The starting design, a minibinder of 63 residues, lay with its first strand along an exposed strand of its target, C-type lectin domain family 4 member E-like isoform X3 from Neoarius graeffei (possibly just one domain of it). All structures and binding outcomes described here were computed, not measured.

Target sequence: MSIRLAMSQNGFDRVEMVVDIYESTYAIRDHDHDTTQEDGNTKKYLQIQQSVRDIKNGWIYFSSNLYYKSTEKKNWIESRKDCREREGDLVIIKSKEEQEFISETLLSTEAWIGLSDSDTEGMWKWVDGTELINGDRYWSNGEPNNADGNENCAIAGYIPSTIREKSDLLKKWNDLNCSQAIRWICEKKCFI

Starting binder: MSSSSKKGYLTLKIHKNGRPRLILEMPLDPDSEEPPRYYVVDPDGNEREITEEEYEEMFRRLL

This is the structural model for those sequences.
Amino acid sequence: MSIRLAMSQNGFDRVEMVVDIYESTYAIRDHDHDTTQEDGNTKKYLQIQQSVRDIKNGWIYFSSNLYYKSTEKKNWIESRKDCREREGDLVIIKSKEEQEFISETLLSTEAWIGLSDSDTEGMWKWVDGTELINGDRYWSNGEPNNADGNENCAIAGYIPSTIREKSDLLKKWNDLNCSQAIRWICEKKCFI
Amino acid sequence: MSSSSKKGYLTLKIHKNGRPRLILEMPLDPDSEEPPRYYVVDPDGNEREITEEEYEEMFRRLL
């Protein structure tokens, strides 16, 4: 059994996902009843079912990942814990295309992303342990500034009240105190 | 067709061997109380609304 997932998106308010299932020759051949072979097919079946249930429950597909925006507000650590309980982690944003997708579909309000400098101030790391390379990724103008000396976690979706132009929809990161309770975005791998 | 992709909705289409078989349609707004809707697609491309239970059973049969 082979499975492909394709997504098409007509702006931020209409999303189409296609799961295409192709037959596997293993199921047709009446192979040995070895539980190892059946466990592999069963695991893939369960992973597909889980991904479909996640989509049914409001997870959104983009570029081999599923994304979930919380309805609750929690601090950064508890938000990360919630994502890990959902078999993912706080979102990692490593491309312009990913930032644009998240901004258009999930950032009607501010949200925690999986980026912090809690280990070493000024050295931002993603939750997968990779470092944010210096340079303008998607920080808001003048950020991160660590204005209060304790802003060690990143949010996305921030639009300063003094700037209301649509040209700023892409640039949305700001540093914030990790203890603030805000909504968050989880990411996990899509196995379809 | 009434189950085509709609404004404000996520549409999930399940194909097998390139042919559409099942459709799930749900609101994009996570705060919406509107329930998901489910459809089966026949070989001629006609869509018929089905229950969640029928959708789950038919999806299981496709795998």

Binder residues 8 to 17 paired, backbone to backbone, with the target stretch from D13 to I21. Alongside, the binder's other strands and its helix leaned on the target's helical face from Y45 to K56. Each trial altered the best design so far, which I call the template.

The first trial was G18T, at a binder loop glycine whose backbone hydrogen-bonded to target D20. The binder bearing it was predicted to stick less well than the template. No reliable pose emerged. Glycine can adopt backbone angles that a branched threonine resists, so the turn may have been strained.

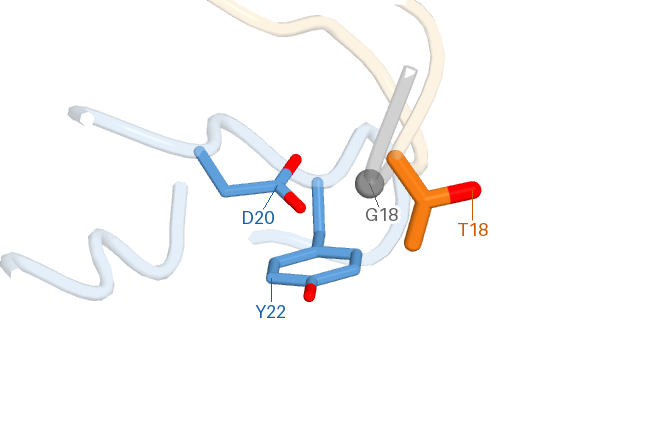
G18T near target D20 and Y22, with the old side chain gray, the new one orange and target residues blue. Dashes in these pictures mark polar contacts in a single prediction; a bond that most other predictions lack is treated as absent in the text.

The second trial combined Y9F and L10P in the binder's first strand. Y9 paired with the backbone of target V15, and L10 rested against target V15, M17 and I55. For this variant, binding probably deteriorated sharply, and no trustworthy pose was found. Proline is the natural suspect, since it distorts strands and shortens the hydrophobic side chain, but it was not tested alone.

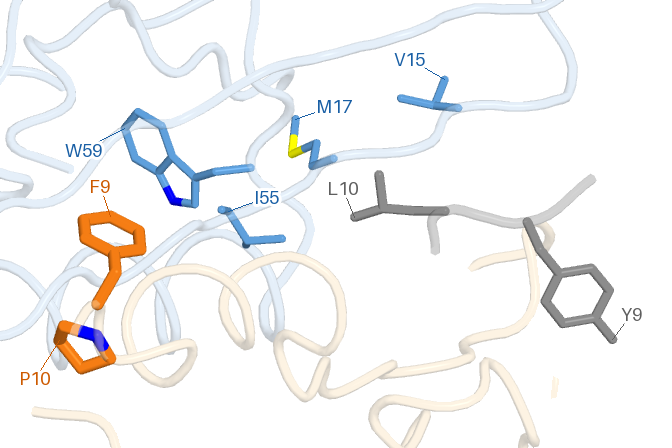
Y9F and L10P laid onto the earlier pose, with target V15, M17, I55 and W59.

The third trial brought K7P, where the lysine touched target D13, and L10G, at that same leucine. This was likely a poorer binder than the template, again without a dependable pose. Glycine would leave the target's hydrophobic patch uncovered and loosen the strand, although K7P may share the blame.

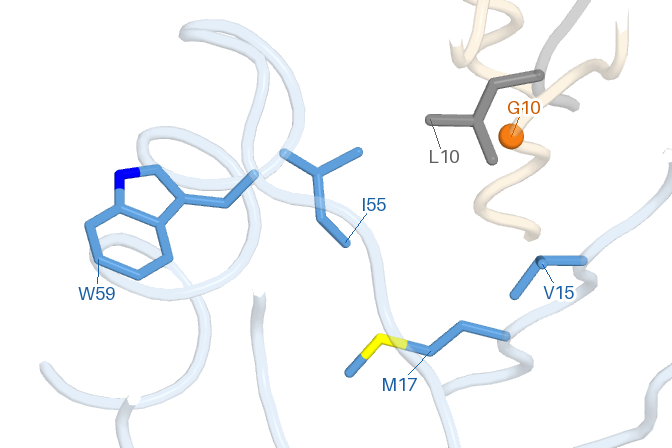
L10G beside target V15, M17, I55 and W59.

The fourth trial paired Y9M with K13Q. Besides Y9's backbone bond to target V15, this involved K13's salt bridge to target E16 and its backbone pairing with target M17 and V19. Predicted affinity fell far below the template's, and the pose was too uncertain to read. Glutamine cannot form the salt bridge, which may have mattered, but the two replacements cannot be separated.

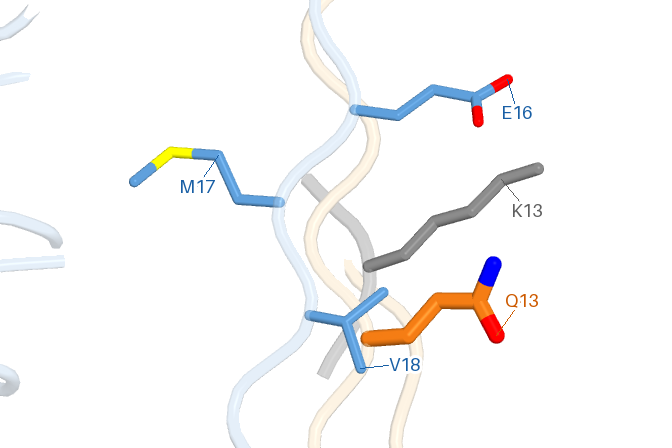
K13Q with target E16, M17 and V18.

The fifth trial made M26K and E52N. M26, on the binder's second strand, lay against target I55 and K56, while E52, on its helix, formed a salt bridge with that same K56. The pair appeared beneficial to predicted binding and became the template. K26 kept the contact with I55, N52 hydrogen-bonded to K56, and binder D31 gained a salt bridge to target R183. Lysine's long stem can perhaps cover a hydrophobic residue much as methionine does, though either replacement could have supplied the gain.

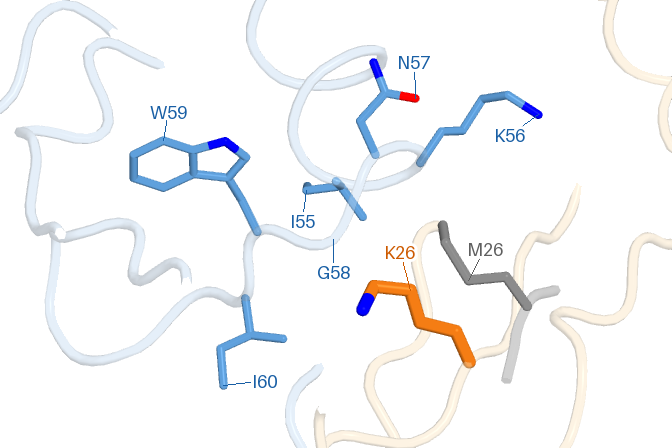
M26K beside the target stretch from I55 to I60.

The sixth trial, K26A, cut back the lysine lying on target I55. The resulting binder was expected to stick far less well than the template. A26 only grazed target K56, and binder L24 lost its contact with that residue. As a lone replacement, this suggested that position 26 needs length to reach the end of the target helix.

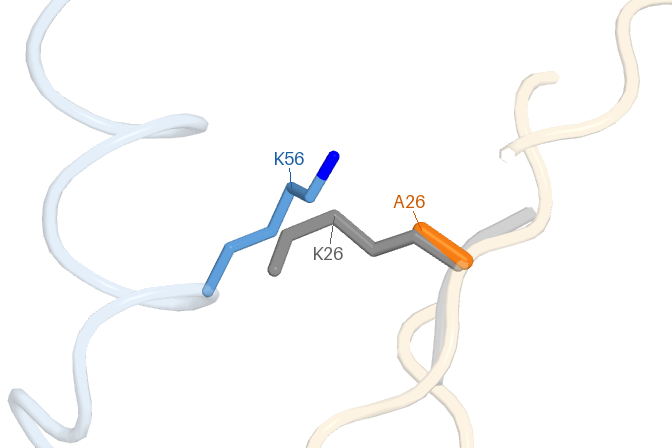
K26A and target K56, with the old binder laid onto the new pose.

The seventh trial, E56D, shortened a glutamate on the binder's helix that was salt-bridged to target K56. Binding probably improved, and D56 was carried forward. The salt bridge survived, and binder K26 now hydrogen-bonded to the backbone of target W59. The shorter acid may have held the same charge pair with less flexibility, or let the neighboring strand settle better.

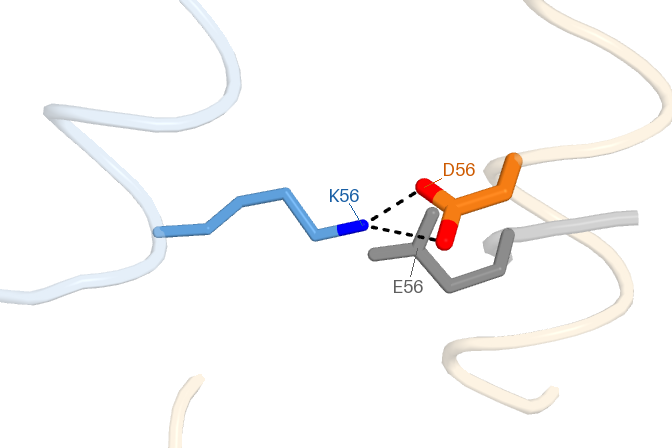
E56D with target K56.

The eighth trial joined K7Q to N17E. K7 touched target D13, while N17, just past the binder's first strand, made backbone bonds to target D20 and I21 and leaned on target Y22. The variant was likely a poorer binder than the template. Q7 found no stable partner, E17 scarcely reached I21, and binder H15 came away from target V18 and D20. An acid near the target's D20 and E23 may have frayed this end of the pairing, though K7Q could also have contributed.

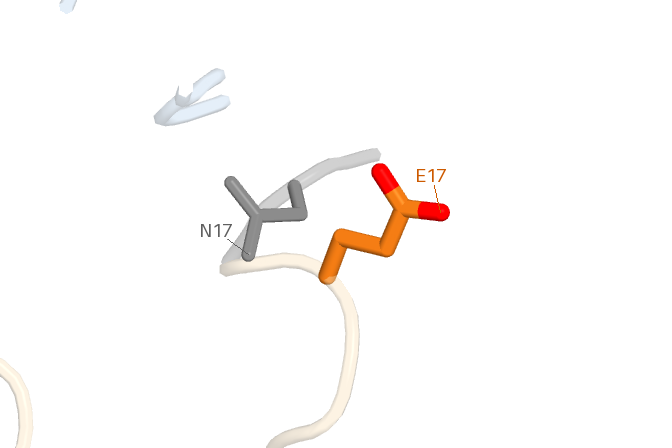
N17E, with the old binder laid onto the new pose and no target residue close enough to draw.

The ninth trial tried K7R and Y9F, at the contact with target D13 and the backbone bond to target V15. Predicted affinity roughly matched the template's, so the template stayed. R7 formed a salt bridge with D13 but also approached the positive target R14, and the effects may have canceled. F9 kept its backbone bond, suggesting that the tyrosine hydroxyl was dispensable and pointing further toward L10P in the second trial.

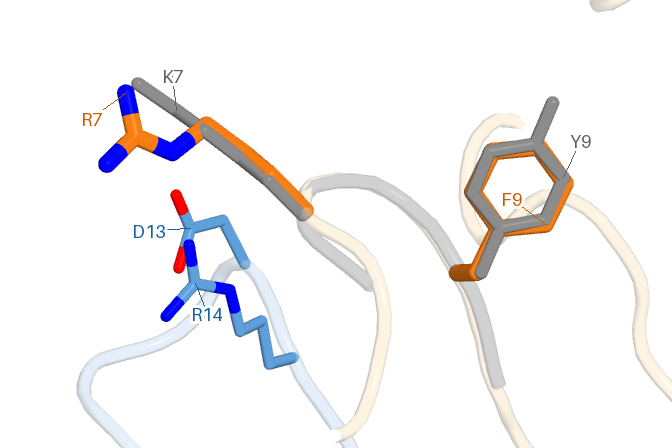
K7R and Y9F with target D13 and R14.

The tenth trial combined K7P, again at the D13 contact, with K26E, whose lysine covered target I55 and bonded to the backbone of target W59. Together they appeared detrimental to predicted binding. P7 touched target R14, and E26 turned to form a salt bridge with target K56, giving up both former partners. A new charge pair was thus no guarantee of improvement. Glutamate cannot donate a hydrogen bond to a backbone carbonyl, which may explain part of the loss, with the proline's share unknown.

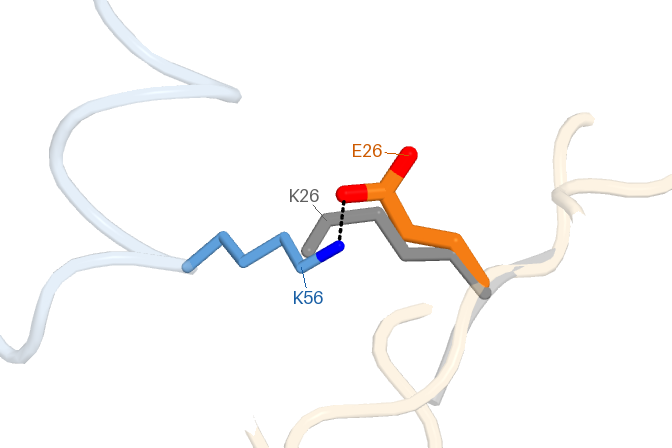
K26E and target K56, with the old binder laid onto the new pose.

The eleventh trial, D56W, put a large aromatic ring in place of the binder aspartate paired with target K56. This binder was predicted to stick less well than the template. The pose shifted, and W56 lay against target I55, Y61 and I192. That hydrophobic contact apparently did not repay the lost salt bridge and the displacement.

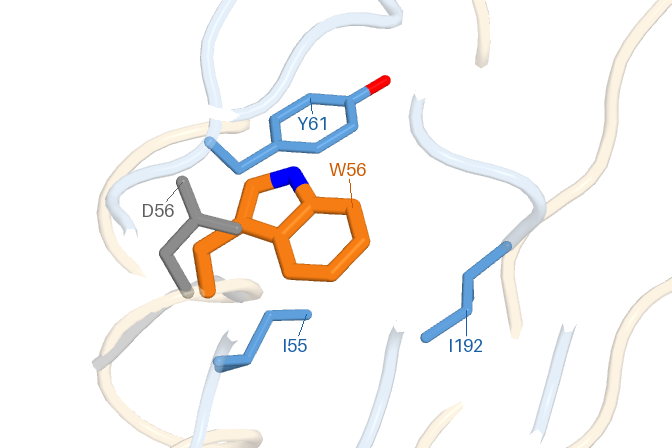
D56W with target I55, Y61 and I192, the old binder laid onto the new pose.

The twelfth trial made T11F and F59L. T11 paired with the backbone of target V15 and M17, and F59, on the binder's helix, rested on target Q49 and V52. For this variant, binding probably improved, and it became the template. F11 preserved the pairing and added contact with target R14, L59 kept both partners, and binder L12 gained contact with target I55. An aromatic ring suits an arginine side chain, and a smaller residue may have seated the helix more snugly, but neither was tested separately.

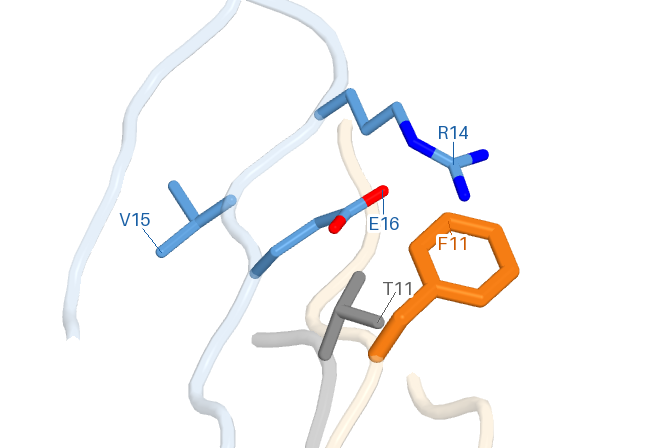
T11F with target R14, V15 and E16.

The thirteenth trial introduced K13E and K26R. K13 sat in the paired strand, salt-bridged to target E16 and close to target R14, while K26 covered target I55 and bonded to the backbone of I55 and W59. The variant was likely a poorer binder than the template. R26 stayed on I55, but the pose shifted and the first strand took new partners, with E13 pairing to target R4. Repulsion from E16 plausibly disfavored the original alignment, although the arginine's part is unresolved.

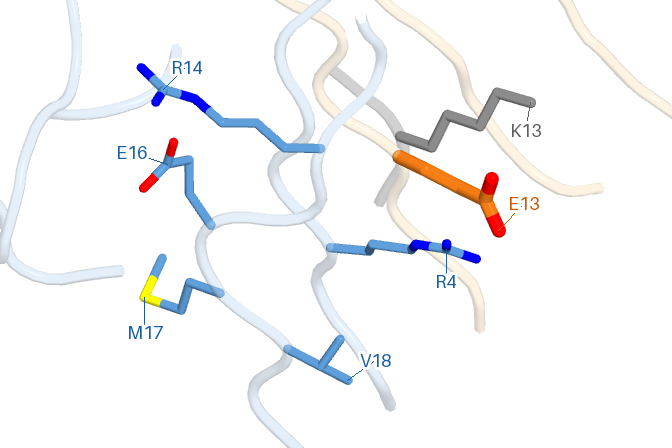
K13E with target R4, R14, E16, M17 and V18.

The fourteenth trial made I14S and L63A. I14 touched target V52, and the binder's terminal L63 nestled among target I21, Y45, I48 and Q49. Predicted affinity dropped steeply relative to the template. S14 held no lasting contact, A63 retained only Y45, and the pose moved, breaking some strand pairing. Shrinking both side chains probably left too little hydrophobic surface against the target helix.

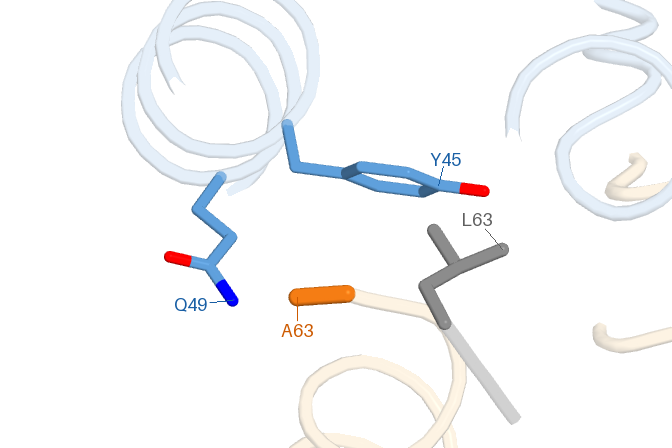
L63A with target Y45 and Q49, the old binder laid onto the new pose.

The fifteenth trial combined K7E, where the lysine by now only brushed target D13, with I14K, at the contact with target V52. The pair appeared severely detrimental to predicted binding. The binder adopted a different pose, in which neither new residue had a steady partner. A charge at a hydrophobic position is a plausible cause, consistent with the I14S variant, but an acid beside D13 could also have hurt.

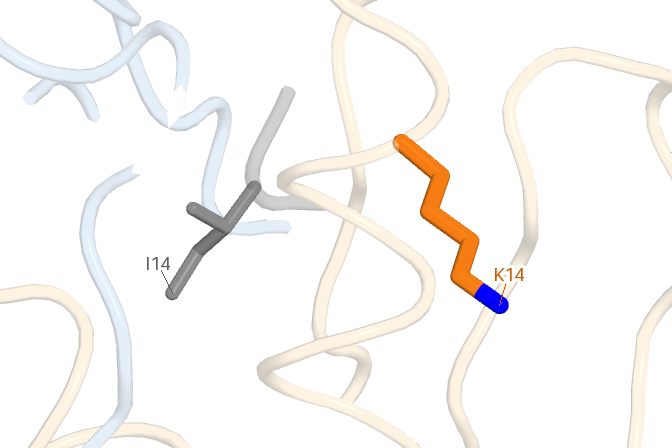
I14K, with the old binder laid onto the new pose and no target residue near enough to show.

The best design overall came from the twelfth trial and carried T11F, M26K, E52N, E56D and F59L. It was predicted to bind far better than the starting design, with a confidently modelled interface.

Final binder: MSSSSKKGYLFLKIHKNGRPRLILEKPLDPDSEEPPRYYVVDPDGNEREITNEEYDEMLRRLL

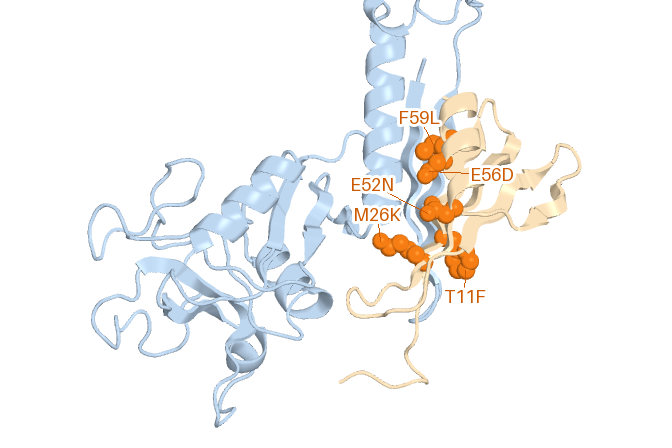
The final complex, with the target pale blue, the binder pale orange and side chains that differ from the start as orange spheres.

For this target, the predictions favor a binder strand, here residues 9 to 17, that pairs with the target backbone from D13 to I21 and leads into a turn with glycine at 18. They favor hydrophobic side chains at binder positions 10, 12, 14, 59 and 63, covering target V15, M17, I21 and the helical face from Y45 to I55. Lysine at binder 13 suited target E16, and phenylalanine at 11 suited target R14, though most of these preferences rest on paired replacements or on contacts alone.

The clearest preferences were for a long side chain at binder 26, with lysine able to cover target I55 and bond to nearby backbone, and for aspartate at 56 facing target K56, accompanied here by asparagine at 52. The predictions argue against proline or glycine at binder 10, acids at 13, 17 or 26, small or polar residues in place of the hydrophobic contacts, and bulk at the expense of the salt bridge to target K56.